# Side-chain swaps in an antibody Fv against an ArsR-type domain

The target is an HTH arsR-type domain-containing protein from Bacteria candidate phyla.

Target sequence (residues written without a prefix): MKCTQKSDLESISNILTIVSQPNRLQIICLLNKGELCVCKITDALDLKQNLISHHLNLLKNIGLLNTRREGKNIFYSLDKATYKIFQKNIKNIFSL

Starting Fv (heavy chain H:, light chain L:, each numbered sequentially): VH: EVQLVESGGGLVKPGGSLKLSCAASGFTLSISVMSWVRQTPEKRLEWVAMIYPIWNAIYYPDSVKGRFTISRDNAKNTLYLQMSSLRSEDTAMYYCARPGNYGAMDYWGQGTLVTVSS VL: DIQMTQSPASQSASLGESVTITCLASQTIKRYLAWYQQKPGKSPQLLIYAANNLADGVPSRFSGSGSGTKFSFKISSLQAEDFVSYYCQQSENLPLTFGGGTKLEIK

Structure prediction before any mutation:
């Protein structure tokens, strides 16, 4: 990534804006340990389910989350490829 | 309604170039993973390019690396595949596709035919 | 690279029968396996993702199973429109790779 490319910086800024919201950061942190159903995410964040669903949709729409069904439950997990790309570029921006 | 419409295919000689377009509607291309997949005359499906919204990360298989370039114009909601140094084995129907859950391609365009022949 | 070995290459069956198609991965792909249907002259259409999850609008006679390296795709009670081609695809690692396809033909 080149810091002098304005289009790259705008894309980075858009993604960071979506991720930076505290509830969405909490969801990402929870999912680092593996997949969770919506009920477990709701219990952990103590938020109403419609608000949790809104945050999950925003994260899913940028490719950070996968979903699958098992019985009546919907499970969310971090998309490995997208998450690794995100981590690598965060490290690069901060010279870590 | 999600739609993907490819264009730009045609007949080209070996060593030639073509630029394919994929017009997207019903979703925002700039925040989606997008891909090009081709189908050979033998009906084999082959992945040829991927672009991620996060950091605009781009990937190619070795068979096309250095010859093909995926790009997008977010203002036009359009995906591109610039192909150069074309070979007869590049003859295929080229599809633009959107990887979704678990990397499964949940939407495909109708395809555009590329024929590389002397 | 992960090789996907799909079998059989072709299969004959009658209306109302059930068929099973298999994909073998050369290394574990966990549940990162999709199944596609392709009608003649059309693009592929997603049927199943994550090995066993039906895509929206896909009839329940289609099902998938498996994890790791061996995956199965089953059509129960075959309908006339099901006699087309099917492909598996892995998405655990790049390059993304597809099975060789299975053409289903009516007896």
């Amino acid at each position: 990534m080149k810091c002098t490319q304005k289009s790259d910086l705008e894309s980075i800024s858009n993604i960071l804006t979506i991720v930076s919201q505290p509830n969405r950061l909490q969801i990402i942190c929870l999912l680092n340990k593996g997949e969770l159903c919506v009920c477990k995410i709701t219990d952990a964040l103590d938020l109403k389910q419609n608000l949790i669903s809104h945050h999950l949709n925003l994260l899913k729409n940028i490719g950070l989350l996968n979903t699958r069904r098992e019985g009546k439950n919907i499970f969310y997990s971090l998309d490995k490829a997208t998450y690794k790309i995100f981590q690598k570029n965060i490290k690069n921006i901060f010279s870590l | 309604e999600v739609q993907l419409v490819e264009s730009g295919g045609g007949l080209v000689k070996p060593g030639g170039s073509l630029k394919l377009s994929c017009a997207a509607s019903g979703f925002t291309l700039s925040i989606s993973v997008m891909s090009w997949v081709r189908q050979t005359p033998e009906k084999r499906l082959e992945w040829v390019a991927m672009i991620y919204p996060i950091w605009n990360a781009i990937y190619y298989p070795d068979s096309v690396k250095g010859r093909f370039t995926i790009s997008r114009d977010n203002a036009k909601n359009t995906l591109y595949l610039q192909m150069s140094s074309l070979r007869s084995e590049d003859t295929a129907m080229y599809y633009c596709a959107r990887p979704g859950n678990y990397g499964a391609m949940d939407y495909w365009g109708q395809g555009t035919l590329v024929t590389v022949s002397s | 690279d992960i090789q996907m070995t799909q079998s059989p290459a072709s299969q004959s069956a009658s209306l109302g029968e059930s068929v099973t198609i298999t994909c073998l991965a050369s290394q574990t792909i966990k549940r990162y396996l999709a199944w596609y249907q392709q009608k003649p002259g059309k693009s592929p259409q997603l049927l199943i993702y994550a090995a066993n999850n039906l895509a929206d609008g896909v009839p329940s006679r289609f099902s998938g199973s498996g994890s790791g390296t061996k995956f199965s795709f089953k059509i129960s009670s075959l309908q006339a429109e099901d006699f087309v081609s099917y492909y598996c695809q892995q998405s655990e690692n790049l390059p993304l790779t597809f099975g060789g396809g299975t053409k289903l033909e009516i007896k």

Nothing here is measured: the structures are predicted, and each change is judged by how its modelled interface is rated.

## CDR-H2 and the target's helices

Variant 1. What happens when the starting sequence receives H:W55Y and L:N53Q?

Result: Computed binding drops sharply. In the parent sequence, H:W55 in CDR-H2 lies against I12, N89, I90 and I93, while L:N53 in CDR-L2 touches R68 and hydrogen-bonds to the R69 backbone. The variant cannot be placed reliably. Tyrosine offers less hydrophobic surface than tryptophan, but neither swap can be singled out.

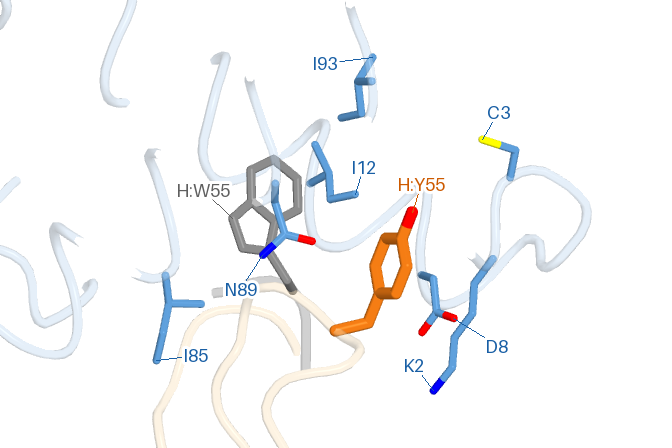
H:W55Y near target D8, I12, N89 and I93, with the old side chain gray, the new one orange and target residues blue. Dashes in these pictures mark polar contacts in a single prediction; the discussion ignores those that don't recur across predictions.

Variant 2. How does H:I54V fare alongside L:Y32K?

Result: It ranks far worse, and the starting sequence remains the parent. H:I54 sits among I15, T82, I85 and F86, and L:Y32 in CDR-L1 grazes N66. Valine may underfill that largely hydrophobic patch, though the complex is too uncertain to tell.

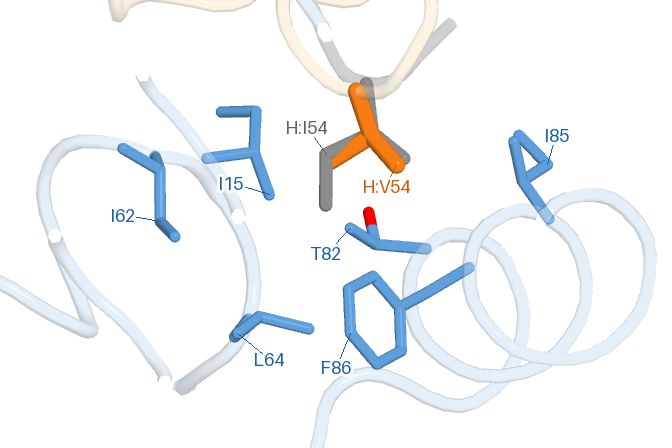
H:I54V near target I15, T82, I85 and F86.

Variant 3. What if H:I54L, H:W55Y, H:G103R and L:N53Q are made together?

Result: This is a large predicted gain, and all four swaps enter the parent sequence. H:L54 keeps I15, I85 and F86 and trades T82 for N89. H:Y55 leaves tryptophan's hydrophobic partners, touching D8 and making a backbone hydrogen bond with N89. In CDR-H3, where glycine had no steady contact, H:R103 forms a salt bridge with D79. L:Q53 keeps asparagine's contacts and rests more fully against R69.

Elsewhere, H:Y52 moves from A81 to T82, L:Y32 hydrogen-bonds to N66, and H:R72 replaces H:P53 in bonding to S11. Two of these swaps made up variant 1, so H:I54L, H:G103R or both account for the reversal. The salt bridge is a plausible contributor.

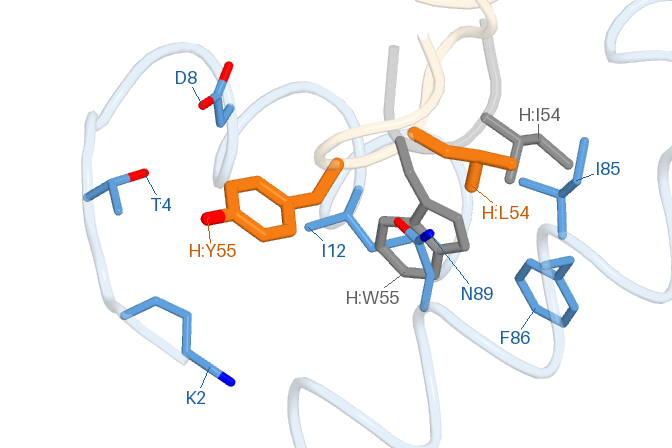
H:W55Y and H:I54L near target D8, I12, I85, F86 and N89.

Variant 4. What do H:Y52S and H:P53A do to the computed interface?

Result: They are strongly disfavored and are dropped. H:Y52 covers T82 and I85, whereas serine reaches nothing steadily. Alanine keeps proline's contact with I15, but neighboring H:L54 slides from I85 and N89 toward I62 and T82. Lost ring surface and a looser loop could both matter.

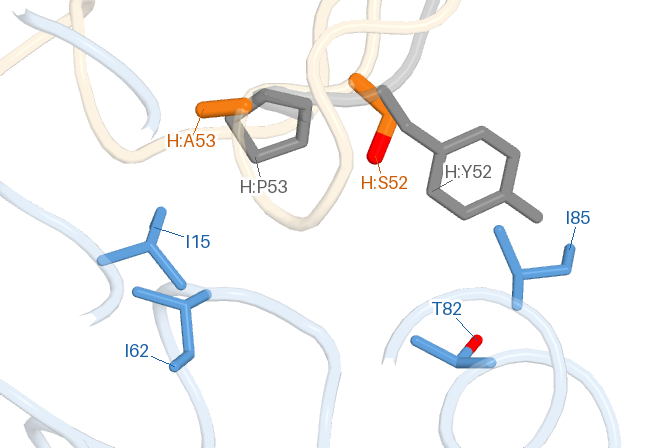
H:P53A and H:Y52S near target I15, I62, T82 and I85.

## The CDR1 loops, CDR-H3 and the region around D79

Variant 5. How does the pair H:I31T and L:Y32H compare with the parent?

Result: It underperforms badly in silico. H:I31 in CDR-H1 nestles against N14, I15 and I62, while the smaller, polar threonine only brushes N14, N61 and I62. Histidine loses L:Y32's hydrogen bond to N66, perhaps for lack of reach.

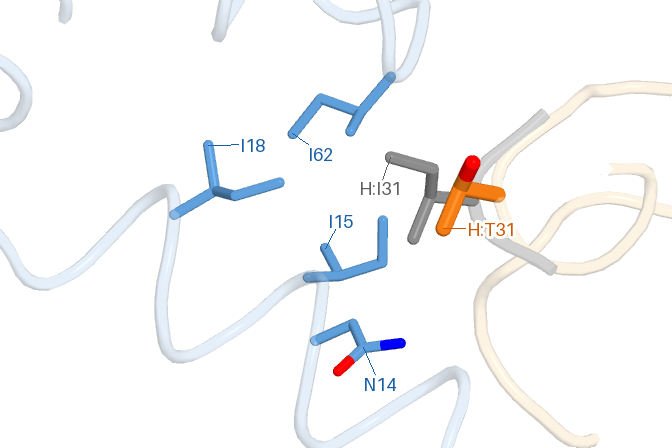
H:I31T near target N14, I15, I18 and I62.

Variant 6. What follows from combining H:Y55F, H:N101R, L:R31P and L:Y49A?

Result: A large predicted loss follows. In the parent, H:Y55 meets D8 and N89, H:N101 hydrogen-bonds to the T67 backbone, L:R31 lies against R68, and framework residue L:Y49 skims T67. No dependable arrangement emerges for the variant, so the contacts cannot apportion the loss.

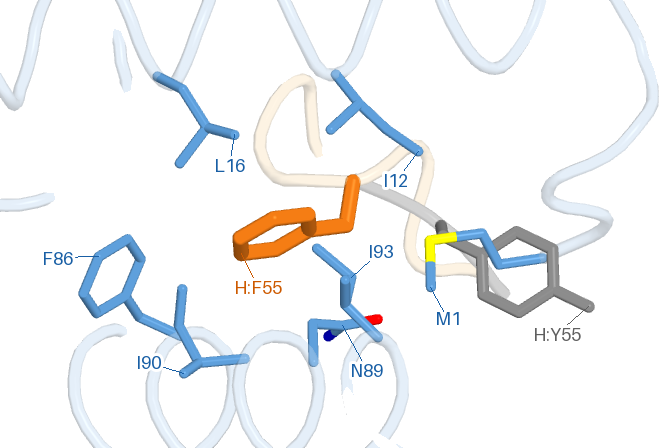
H:Y55F near target I12, F86, N89, I90 and I93.

Variant 7. What if tyrosine and arginine change places, through H:R103Y and L:Y32R?

Result: The variant ranks far below the parent. H:Y103 replaces the D79 salt bridge with hydrogen bonds to D79 and T82. L:R32 gives up tyrosine's bond to N66 and pairs with D79 instead. These contacts look reasonable, which suggests that supplying D79 with just any positive partner is not enough.

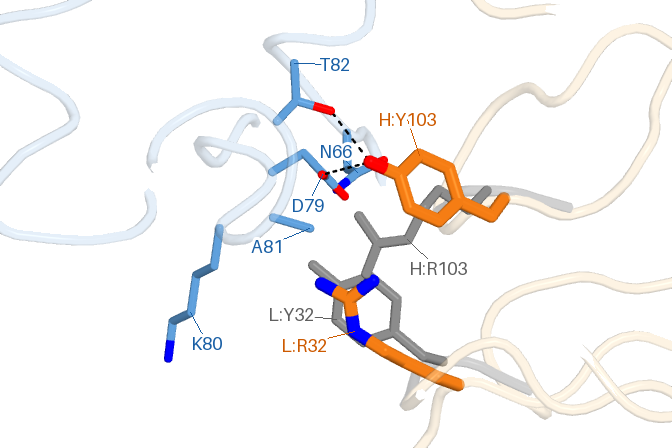
H:R103Y and L:Y32R near target N66, D79 and T82.

Variant 8. How do H:Y55H, H:R103E, L:K30E and L:Y49S perform together?

Result: Computed binding goes down steeply. H:H55 trades D8 for I12 and I85 while still bonding to N89, and L:S49 loses the faint T67 contact. L:E30 turns a like-charge encounter with K80 into a salt bridge, but H:E103 does the reverse at D79. That repulsion may outweigh the new pairing, although no swap is isolated.

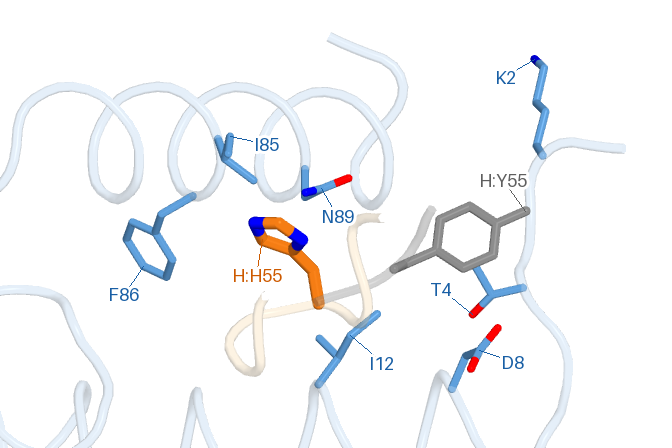
H:Y55H near target D8, I12, I85 and N89.

Variant 9. What is the effect of H:Y59K with L:R31L?

Result: The pair ranks worse, and the parent stands. Lysine loses the contact that the H:Y59 ring makes with I85. Leucine removes the positive charge beside R68, but also most of L:R31's contact with it. Relieving the repulsion apparently does not repay the surface lost at the two sites.

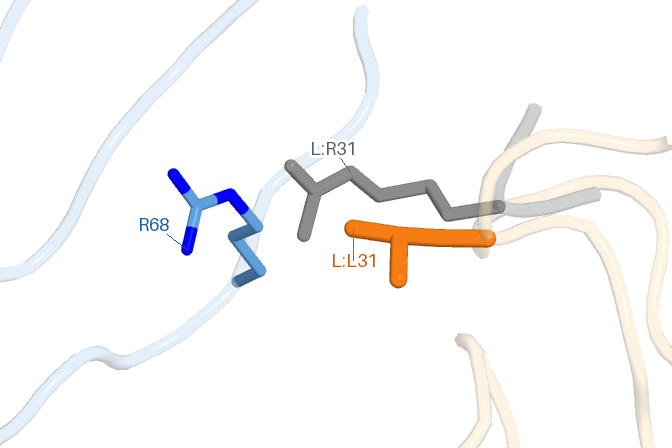
L:R31L near target R68.

Variant 10. What about glutamine at two sites, H:R103Q and L:Y49Q?

Result: The calculation heavily disfavors it. Neutral glutamine cannot reproduce the H:R103 salt bridge with D79, and L:Y49 only skims T67 in the parent. The missing charge is therefore a reasonable suspect, but the variant's placement is too doubtful to confirm it.

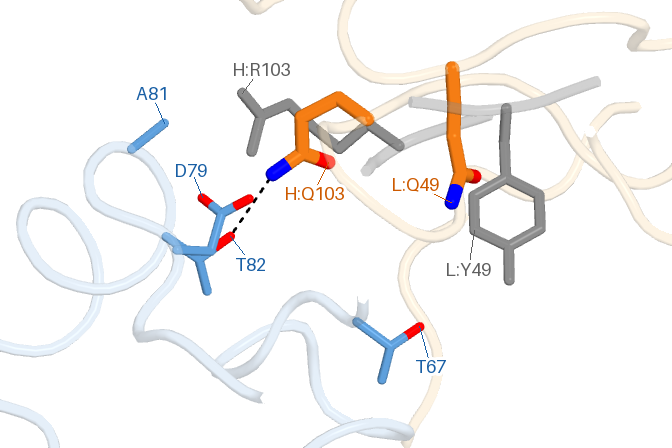
H:R103Q and L:Y49Q near target T67, D79 and T82.

## Contacts along I85 and the N66–R69 strand

Variant 11. How do two tryptophans, H:A57W and L:R31W, fare?

Result: They bring a large predicted loss. H:A57 lightly touches I85, and L:R31 leans on R68. The bulky rings may crowd these sites, though there is no trustworthy model of the complex to show it.

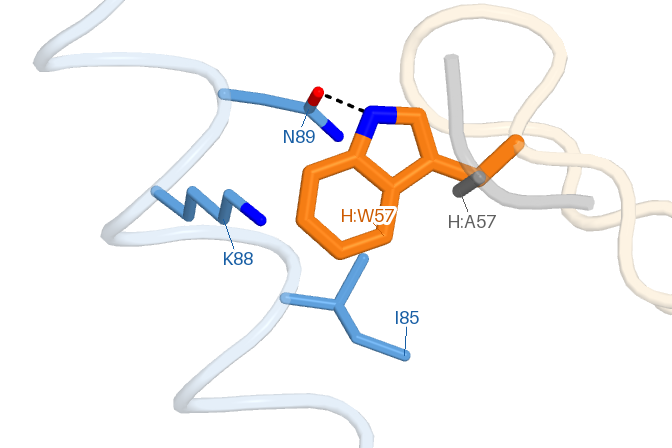
H:A57W near target I85, K88 and N89.

Variant 12. What changes with H:Y55Q and L:R31Q?

Result: Computed binding falls a long way. H:Q55 preserves tyrosine's D8 contact and backbone bond with N89, and adds I12. L:Q31 lets go of R68, and adjacent L:Y32 loses its bond to N66. The visible damage is on the light chain, but losing the aromatic ring at H:55 may also count.

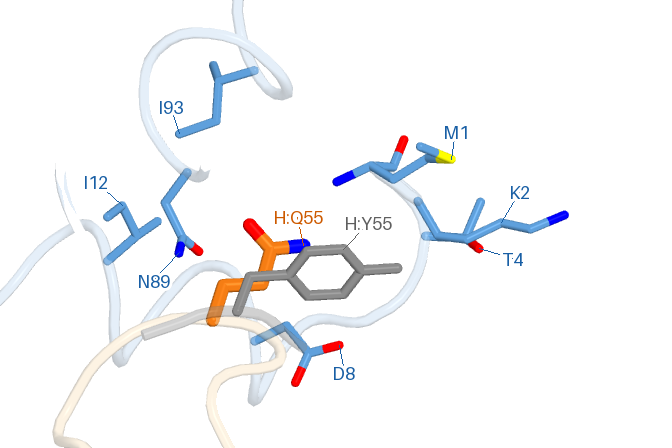
H:Y55Q near target D8, I12 and N89.

Variant 13. How does histidine do in place of two tyrosines, as H:Y59H and H:Y102H?

Result: It ranks much worse. H:Y59 covers I85, while H:Y102 lies along N66 and makes a backbone hydrogen bond with it. The smaller, more polar rings might support these contacts poorly, but the variant yields no reliable geometry.

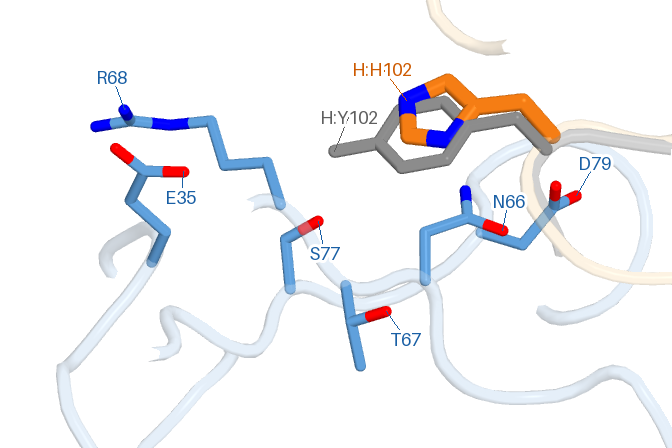
H:Y102H near target N66, T67 and R68.

Variant 14. What comes of L:I29V in CDR-L1 with L:L94T in CDR-L3?

Result: The pair outperforms the parent in silico, and both swaps are carried forward. Neither position contacts the target steadily, before or after. Elsewhere, H:A57 settles against I85 and H:R72 loses its bond to S11. The contacts do not explain the gain, which may be indirect.

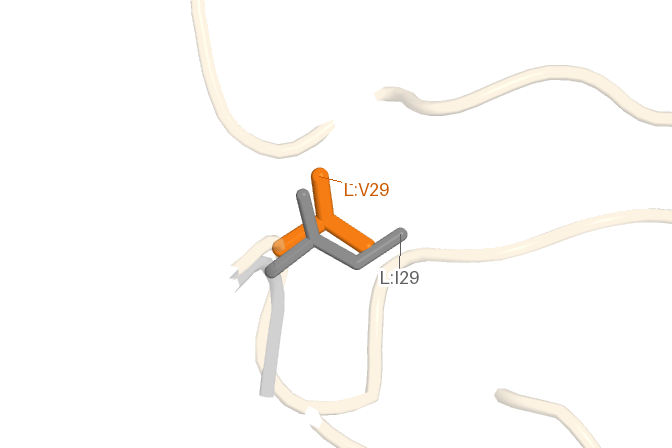
L:I29V, with no target residue close enough to be drawn.

Variant 15. What happens with H:Y52H and H:N101H?

Result: Computed binding goes far down. The swaps alter the ring that covers T82 and I85 and the amide that bonds to the T67 backbone. Histidine can hydrogen-bond too, but with different geometry. With the docking uncertain, the cause stays open.

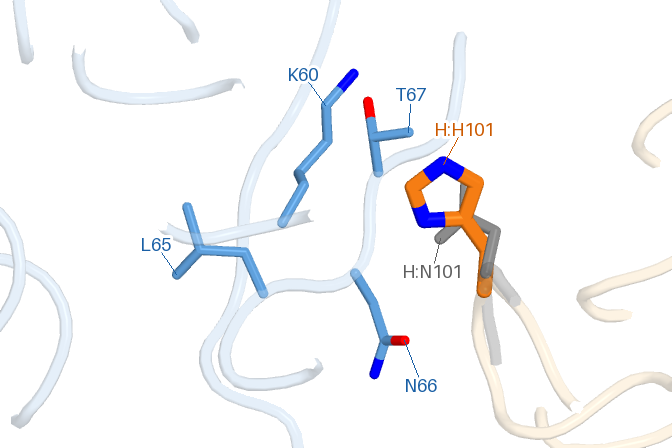
H:N101H near target L65, N66 and T67.

## The heavy and light CDR1 loops and their partners

Variant 16. How does the set H:S32Y, H:Y59L, H:Y102E and L:Y32K compare?

Result: It underperforms by a wide margin. A large ring replaces H:S32, which has no steady target contact. Three tyrosines also disappear: H:Y59 at I85, H:Y102 at N66, and L:Y32, which now bonds to both N66 and D79 in the parent. The prediction settles on no credible arrangement, so their separate effects are unknown.

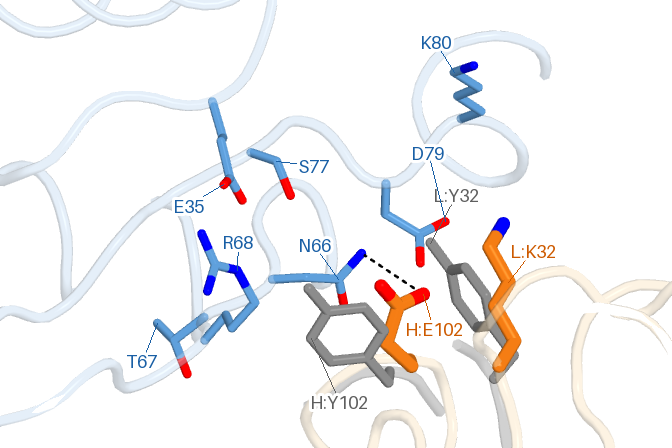
H:Y102E and L:Y32K near target N66, R68, D79 and K80.

Variant 17. What is the effect of H:V33T with L:K30G?

Result: The calculation favors the pair, and both swaps join the parent sequence. H:33 has no steady target contact as either valine or threonine. Glycine at L:30 removes a positive charge near K80 without adding a contact. Reduced repulsion is a plausible reason, though variant 8 also removed this lysine, amid other swaps, and ranked far worse.

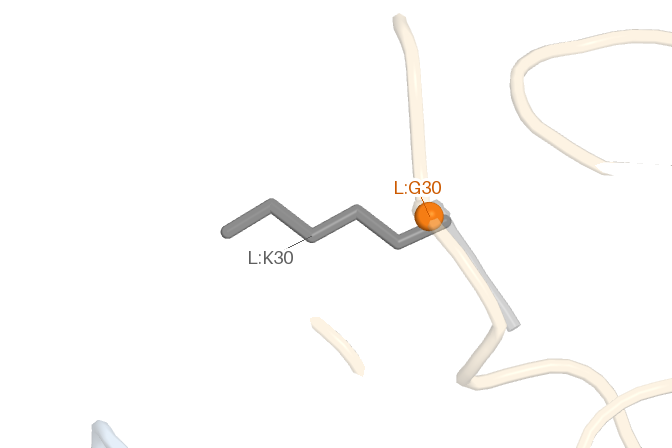
L:K30G, with no target residue close enough to be drawn.

Variant 18. What do H:I31D and H:Y55F produce?

Result: They produce a large predicted loss and are not kept. Aspartate abandons isoleucine's contact with I62 and only grazes N61. H:F55 gives up D8 and the backbone bond with N89, sinking among I12, I15, F86, I90 and I93. Meanwhile, H:L54 leaves I85 and N89, and H:Y52 leaves T82. The extra hydrophobic contact may come at the cost of displacing the loop, or the aspartate may be responsible.

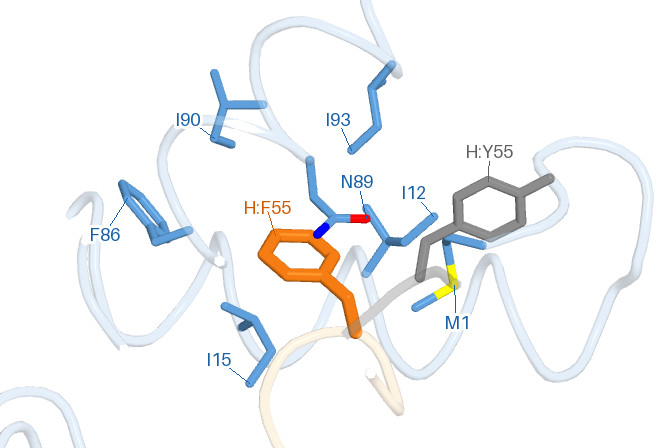
H:Y55F near target I12, I15, F86, I90 and I93.

## What the target wants from a binder

The best design overall is variant 17, which ranks far above the start and has a confidently predicted interface. It carries H:V33T, H:I54L, H:W55Y, H:G103R, L:I29V, L:K30G, L:N53Q and L:L94T.

Final sequence: VH: EVQLVESGGGLVKPGGSLKLSCAASGFTLSISTMSWVRQTPEKRLEWVAMIYPLYNAIYYPDSVKGRFTISRDNAKNTLYLQMSSLRSEDTAMYYCARPGNYRAMDYWGQGTLVTVSS VL: DIQMTQSPASQSASLGESVTITCLASQTVGRYLAWYQQKPGKSPQLLIYAANQLADGVPSRFSGSGSGTKFSFKISSLQAEDFVSYYCQQSENTPLTFGGGTKLEIK

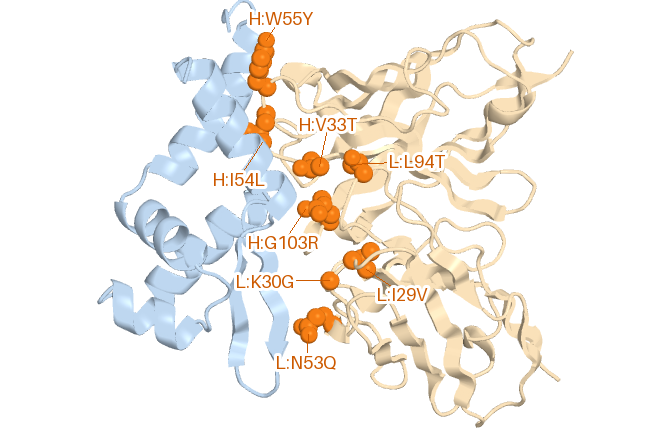
The final complex, with the target pale blue, the binder pale orange and side chains that differ from the start shown as orange spheres.

Every variant combines swaps, so preferences at single positions are inferences. On the target's helices, the predictions favor hydrophobic and aromatic cover: H:I31 against I62, H:Y52 over T82 and I85, H:L54 against I85, F86 and N89, and H:Y59 over I85. Tyrosine at H:55, meeting M1, D8 and N89, is favored in the company of H:L54 and H:R103.

At D79 and the strand, they favor well-placed polar groups. H:R103 supplies a positive charge to D79, and L:Y32 hydrogen-bonds to N66 and D79. The amides of H:N101 and L:Q53 bond to the backbone at T67 and R69, while H:Y102 lies along N66. L:R31 appears worth keeping against R68 despite their like charges.

The predictions disfavor variants that put polar residues at H:31, replace the contacting tyrosines, or remove the positive charge from H:103, and they lean against lysine beside K80. They also caution against judging a swap by its new contacts alone, since added salt bridges and hydrophobic surface accompany large predicted losses when established contacts give way.